User: The target is a phage ABA sandwich domain-containing protein from Pseudomonadota: MDDRELLELAAKAAGIVVQWKEDGRSFQVVRGLPFTWNPLTDDGDALRLAAGLCLNVLSSEACVVVEDEKGVECIEYFYGPEDYTSGWRRAIVRAAAAIGRAM

The starting binder is an antibody Fv: VH: QVQLVQSGAEVKKPGASVKVSCKASGYTFTDYHMHWVRQAPGQGLEWMGYIRPDDGGTSYHQNFKDRVTMTRDTSISTAYMELSRLRSDDTAVYYCARGLKPPLESGIGAIWGQGTTVTVSS VL: DIVMSQSPSSLSASVGDRVTITCKSSQSLYDYLLKKNFLAWYQQKPGKSPKLLIYWASTRESGVPDRFSGSGSGTDFTLTISSLQPEDFATYYCQQWYSPITFGQGTKLEIK

Predicted complex (target, then binder):
């Protein structure tokens, strides 16, 4: 599943209609105004996505596990500290996308 | 059935680059991480990094981060490892190896390529 | 990086012997979330790619004979071959994947 598919499914789970520029940038429109939206690359977008879906985020030095109460579980492994935030964002988006796929 | 077939042996001069290919067959290429591991003559195994074939994301060991680039082409189920600014101590056999079955794919699994010998000499 | 120290570096043994190889890591490989030790064992013969024997410290890979077993937790791990066969003479490596993957230096097992 590529990033565009992930973002569309995650947006579906969150009740967001994601829109795309020709250059590949993703955004949402809120009260007629465009805001960049990409929880794969933006920490705030990822945090709001996890919070809005009530995802549990559990982390160790080796991995992050993102899950919900209905059996969704996504794991991202770390190969060093530089992977921590990107791994968290990816696990959150993958979990959200799994929820959106099931809708 | 499941196999990884690597490109052939290479002889390079110091300062050059080498790009090794690893063609996967018999399984869904994008479901597993692809690791690269090398072994200098008479020495142990050294992990270089991995690529996620589904999104192209990579993680490199610190010793190689400045010189290695891992890529893939999902249309032909092939992973690539390129090592630049070669030195004589880069002489080694380079392996690709498939990760363990998800969700364990961060570990190296049972499926390894045959190895590609890279010789760096003046 | 997590340093993996194997002992012994080399070993001579006879067919039928019981062999024990140890591996020590510079930090714990136990993950409290997964409740698993991120430790694997490989066998390698000259000119061949490594063969996975054991992962999660004690889980035998499919097709690996019962005479191979792994044990240990945290920082101390053991590979045991209960009755050596002629095909078991090889070099053995432990490998961790808790952090950036590292291998032990290897233990060469030779026929006596």
């Amino acid at each position: 599943m590529d990033d565009r598919e992930l973002l569309e499914l995650a947006a579906k789970a969150a009740g967001i209609v994601v829109q795309w520029k020709e250059d590949g940038r993703s955004f949402q429109v809120v009260r007629g105004l465009p805001f960049t939206w990409n929880p794969l690359t933006d920490d705030g977008d990822a945090l709001r996505l996890a919070a809005g879906l009530c995802l549990n985020v559990l982390s160790s030095e080796a991995c992050v596990v993102v899950e919900d109460e209905k059996g969704v579980e996504c794991i991202e492994y770390f190969y060093g500290p530089e992977d921590y935030t990107s791994g968290w964002r990816r696990a959150i988006v993958r979990a959200a996308a799994a929820i959106g796929r099931a809708m | 059935q499941v196999q990884l077939v690597q490109s052939g042996a290479e002889v390079k001069k110091p300062g050059a680059s080498v790009k090794v290919s690893c063609k996967a067959s018999g399984y869904t290429f994008t479901d597993y991480h692809m690791h690269w591991v090398r072994q200098a003559p008479g020495q142990g195994l050294e992990w270089m990094g991995y690529i996620r074939p589904d999104d192209g994301g990579t993680s490199y060991h610190q010793n190689f981060k400045d010189r290695v680039t891992m890529t893939r082409d999902t249309s032909i189920s092939t992973a690539y490892m390129e090592l630049s600014r070669l030195r004589s101590d880069d002489t080694a056999v380079y392996y690709c190896a498939r990760g363990l079955k998800p969700p364990l794919e961060s570990g190296i699994g049972a499926i390894w390529g045959q190895g590609t010998t890279v010789t760096v000499s003046s | 990086d997590i340093v993996m120290s194997q002992s012994p570096s080399s070993l001579s043994a006879s067919v039928g012997d019981r062999v024990t190889i140890t591996c020590k890591s510079s930090q714990s490989l136990y993950d409290y979330l997964l409740k698993k030790n991120f430790l694997a064992w490989y066998q390698q013969k000259p000119g061949k790619s490594p063969k996975l024997l054991i992962y999660w410290a004690s889980t035998r890979e499919s097709g690996v004979p019962d005479r191979f077993s792994g044990s240990g937790s945290g920082t101390d791990f053991t590979l045991t071959i209960s009755s050596l066969q002629p095909e078991d003479f090889a070099t053995y490596y432990c490998q961790q994947w808790y952090s950036p993957i590292t291998f032990g230096q290897g233990t060469k097992l030779e026929i006596k």

How does it sit on the target?

Expert: All structures and outcomes here are model predictions, untested by experiment. Numbering is sequential along each chain.

Heavy H35, W47, Y50, S59 and S106 gather with light I101 around target Y79, a loop residue. Light L33, in CDR-L1, lies against target strand residues L58, S59 and S60. Light L34 and F38 meet target Y77, and light Y98 rests on target E61 and A62.

User: The first trial is heavy G109L, in CDR-H3, where the glycine has no steady target contact. True or false: predicted binding changes very little.

Expert: False; predicted binding improves, and this becomes the baseline. The leucine makes no lasting contact either, but light W97 gains a backbone hydrogen bond to target Y77 and light P100 meets target G80, while the salt bridge from heavy D55 to target R90 disappears. The benefit may be indirect, through a less flexible loop.

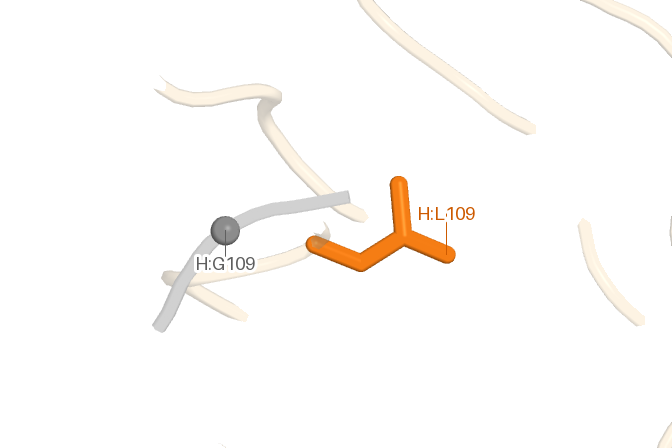
Heavy G109L, with the old binder laid onto the new pose, shows the old side chain in gray and the new in orange; target residues, blue in other close-ups, are too distant to draw. Dashes in these pictures mark polar contacts in a single prediction; a bond that most other predictions lack is treated as absent in the text.

User: Heavy S106, also in CDR-H3, has a backbone hydrogen bond to target Y79. Is S106V harmful or helpful?

Expert: Neither; it is predicted to be roughly neutral, so the baseline stays. Valine lies against target Y77 and Y79, perhaps making up for the hydrogen bond, which is lost.

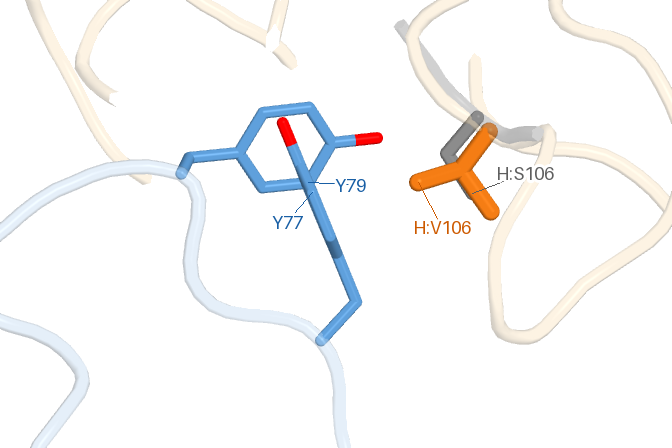
Heavy S106V beside target Y77 and Y79.

User: Light L33 touches target L58, S59 and S60. Does the binder attach better after L33S?

Expert: No, it is predicted to attach far less well, and leucine stays. No reliable pose emerges, so the new contacts are unknown. Serine may be too small and polar to cover this strand.

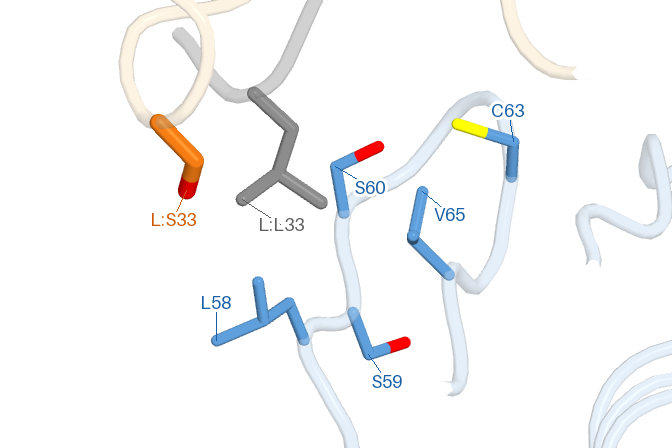
Light L33S with target L58, S59, S60, C63 and V65.

User: Light L33H replaces that same strand-facing leucine. Tag it better, worse or tie.

Expert: Worse, by a large predicted margin, so it is dropped. Histidine touches target L58 and V65 but leaves S59 and S60. Bulk alone seems insufficient; leucine's shape and nonpolar surface probably matter.

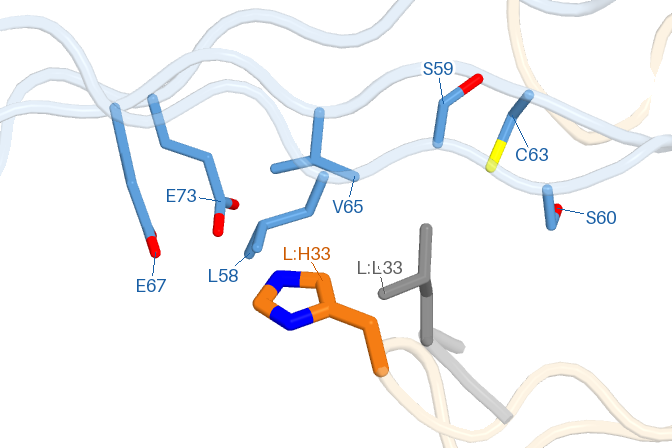
Light L33H with target residues including L58, S59, S60 and V65.

User: Next is heavy S59G/light Y32F. The CDR-H2 serine hydrogen-bonds to target E82 in the baseline, and the CDR-L1 tyrosine to the backbone of target S59. True or false: the pair makes little difference.

Expert: False; computed binding improves, and both changes join the baseline. Neither new residue holds a steady target contact, and light L33 slips off target S60. The contacts don't explain the gain, and neither change can be credited alone.

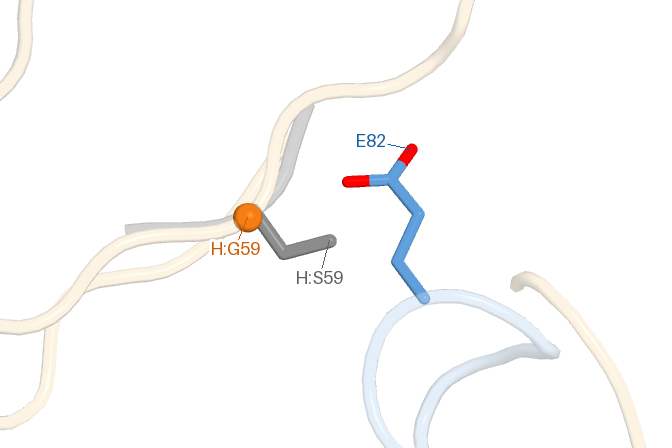
Heavy S59G with target E82.

User: Light W97, in CDR-L3, rests against target Y77 and forms a backbone hydrogen bond with it. Does W97Y help or harm?

Expert: Neither, by prediction, and tryptophan stays. Tyrosine keeps the hydrogen bond but loses the packing, suggesting that the larger ring system is dispensable.

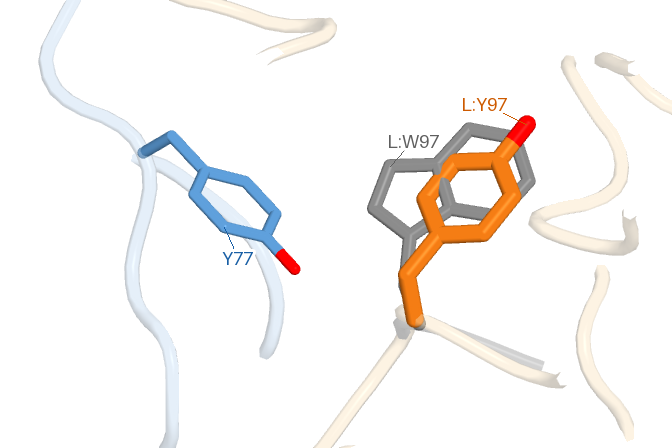
Light W97Y beside target Y77.

User: Heavy S106 now contacts target Y77 and Y79, while light L33 touches target L58, S59 and V65. Is attachment better with heavy S106I/light L33F?

Expert: No, modelled attachment is much poorer, and neither is kept. Isoleucine meets both target tyrosines, phenylalanine covers target L58, S59 and S60, and light I101 loses target Y79. The larger side chains may fit awkwardly, but their effects can't be separated.

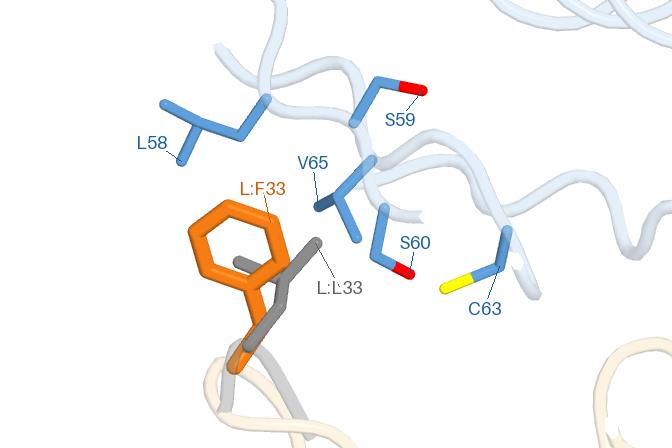
Light L33F with target L58, S59, S60, C63 and V65.

User: Heavy Y50, in CDR-H2, leans on target Y79. Is Y50N better, worse or a tie?

Expert: A predicted tie, leaving the baseline unchanged. Asparagine still packs against target Y79, so an aromatic ring seems unnecessary in this setting.

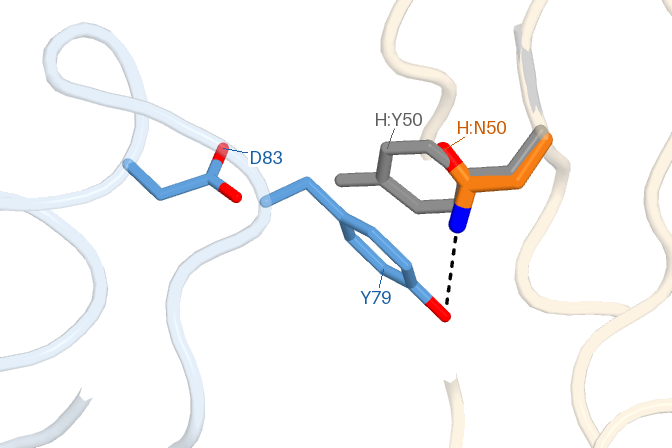
Heavy Y50N with target Y79 and D83.

User: Heavy G107, in CDR-H3, only grazes target Y77 and Y79, and light S99, in CDR-L3, grazes the latter. True or false: heavy G107I/light S99T hardly alters binding.

Expert: False; predicted binding deteriorates sharply, and the pair is dropped. Isoleucine presses on both tyrosines, while threonine has no steady contact. Heavy S106 and light W97 lose their backbone hydrogen bonds to the target, although heavy L104 gains one. Bulk replacing glycine may distort the loop, but this trial doesn't isolate it.

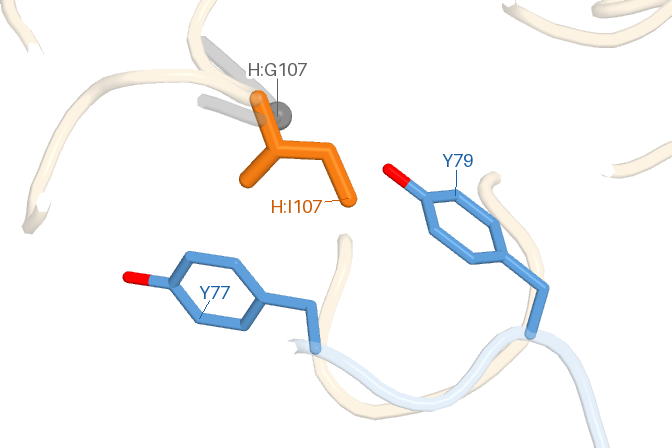
Heavy G107I with target Y77 and Y79, the old binder laid onto the new pose.

User: Light P100, in CDR-L3, touches target G80. Is P100F harmful or helpful?

Expert: Helpful in the predictions, and it enters the baseline. Phenylalanine spreads across target Y79, G80 and P81, and its backbone hydrogen-bonds to that of Y79. Unlike proline, it has a backbone NH to offer. The bond and broader packing plausibly outweigh the contacts that heavy S106 and light I101 lose with target Y79.

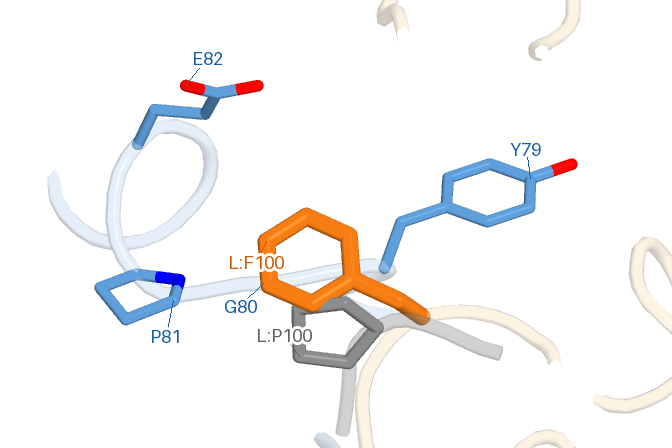
Light P100F with target Y79, G80, P81 and E82.

User: In CDR-L1, light L33 again covers target L58, S59 and S60, and light F38 meets target A62 and Y77. Does light L33Q/F38W attach better?

Expert: No, it is expected to attach far less well, and the baseline stands. There is no dependable pose to inspect. A polar glutamine failing here would fit the earlier light L33 results, but the bulkier tryptophan may also contribute.

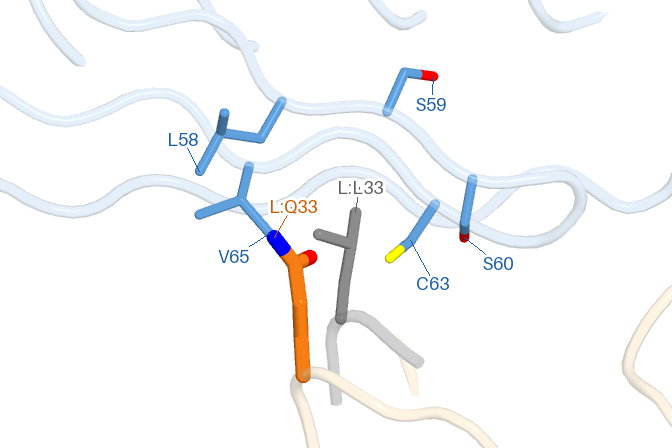
Light L33Q, laid onto the earlier design's pose, with target L58, S59, S60, C63 and V65.

User: Heavy H33, in CDR-H1, both packs against and hydrogen-bonds to target Y79. Which tag fits H33L: better, worse or tie?

Expert: Worse, with a large predicted loss, so histidine stays. Leucine keeps the packing, but its side chain can't hydrogen-bond, and heavy H35 also loses its bond and packing with target Y79. That tyrosine appears to need polar partners.

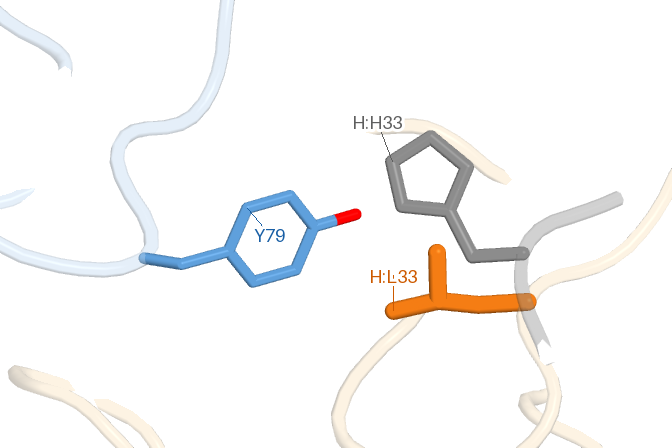
Heavy H33L beside target Y79.

User: Heavy Y50 contacts target Y79, and light Y98, in CDR-L3, contacts target E61 and A62. True or false: heavy Y50D/light Y98P leaves binding much the same.

Expert: False; computed binding falls steeply, and neither is carried forward. The pose is too uncertain to read. A charge beside target Y79, or a proline removing aromatic contact and constraining the loop, could be responsible.

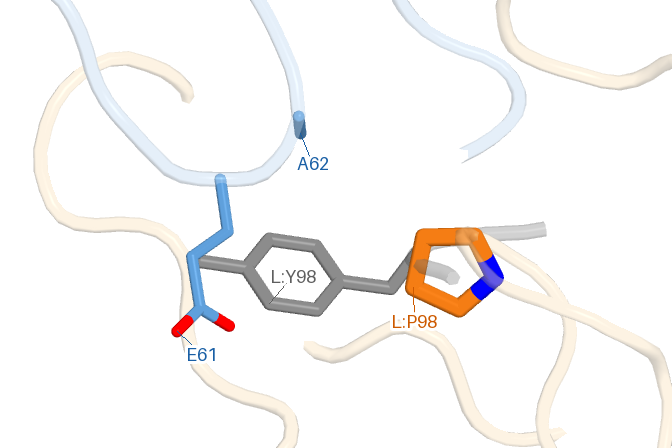
Light Y98P with target E61 and A62.

User: Heavy Y50G removes that same side chain from beside target Y79. Helpful or harmful?

Expert: Harmful, by prediction, so it is dropped. Glycine only brushes target Y79, and heavy H35 loses hold of it, although heavy I51 gains a backbone hydrogen bond there. Tyrosine or asparagine may support this pocket in a way glycine can't.

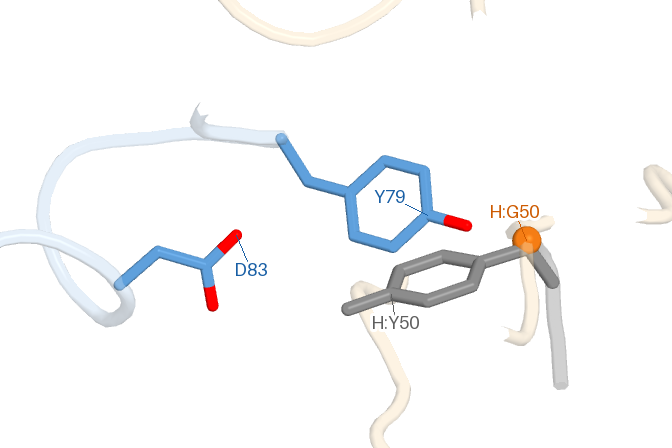
Heavy Y50G with target Y79 and D83.

User: Does the binder attach better if that neighbor of target Y79 changes alone, as heavy Y50D?

Expert: No, predicted attachment is far weaker, and tyrosine stays. Aspartate touches and hydrogen-bonds to target Y79, but heavy H33 loses its packing there and heavy H35 loses both packing and bond. Since similarly sized asparagine is tolerated on an earlier baseline, charge is the likely problem. This change could account for the loss when paired with light Y98P, whose own effect remains unknown.

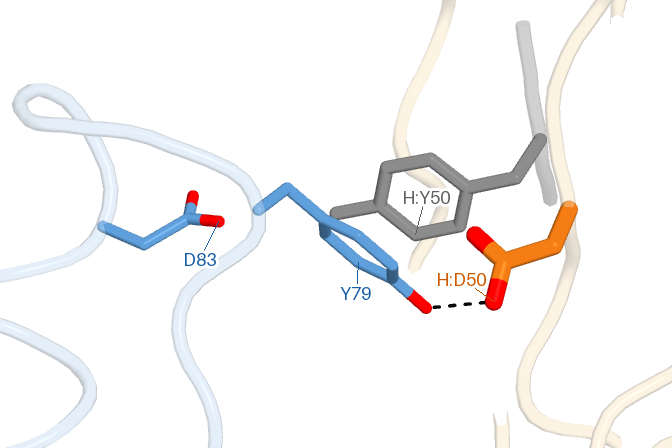
Heavy Y50D with target Y79 and D83.

User: Light S99 only skims target E61 and Y79. Tag S99K better, worse or tie.

Expert: Tie, as modelled, so serine stays. Lysine makes the same glancing contacts, suggesting that this side chain contributes little.

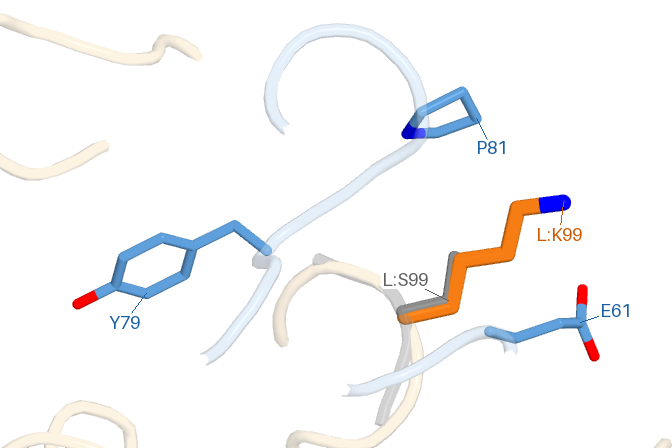
Light S99K with target E61, Y79 and P81.

User: Which design ranks best overall?

Expert: The one with heavy S59G/G109L and light Y32F/P100F. It is predicted to bind far better than the start, with a confidently modelled interface. Its sequences are: VH: QVQLVQSGAEVKKPGASVKVSCKASGYTFTDYHMHWVRQAPGQGLEWMGYIRPDDGGTGYHQNFKDRVTMTRDTSISTAYMELSRLRSDDTAVYYCARGLKPPLESGILAIWGQGTTVTVSS VL: DIVMSQSPSSLSASVGDRVTITCKSSQSLYDFLLKKNFLAWYQQKPGKSPKLLIYWASTRESGVPDRFSGSGSGTDFTLTISSLQPEDFATYYCQQWYSFITFGQGTKLEIK

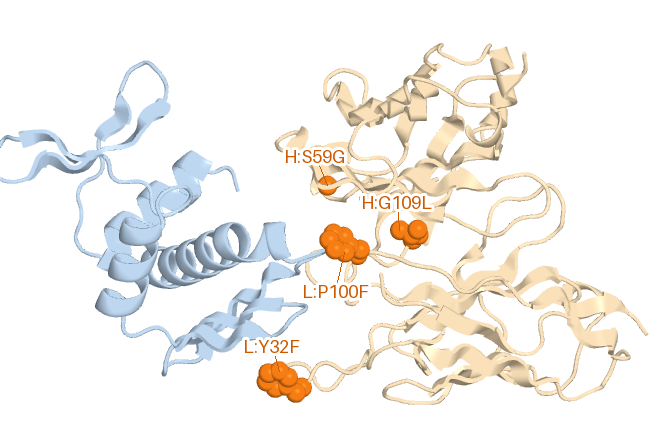
The whole final complex, with the target pale blue, the binder pale orange and the side chains that differ from the start as orange spheres.

User: What does this target want from a binder?

Expert: The predictions favor surrounding target Y79 with both packing and hydrogen bonds: histidines at heavy 33 and 35, an uncharged side chain such as tyrosine or asparagine at heavy 50, and phenylalanine at light 100, reaching on to target G80 and P81.

They also favor leucine at light 33 against target L58 to S60. Aromatics at light 38, 97 and 98 cover target Y77, E61 and A62, though only position 97 is varied alone, and it accepts tyrosine. Leucine at heavy 109 seems to help indirectly, and heavy G59 with light F32 is favored as a pair.

The predictions argue against serine or histidine at light 33, leucine at heavy 33, and aspartate or glycine at heavy 50. Added bulk at heavy 107 is suspect too, though the evidence comes only from a paired change.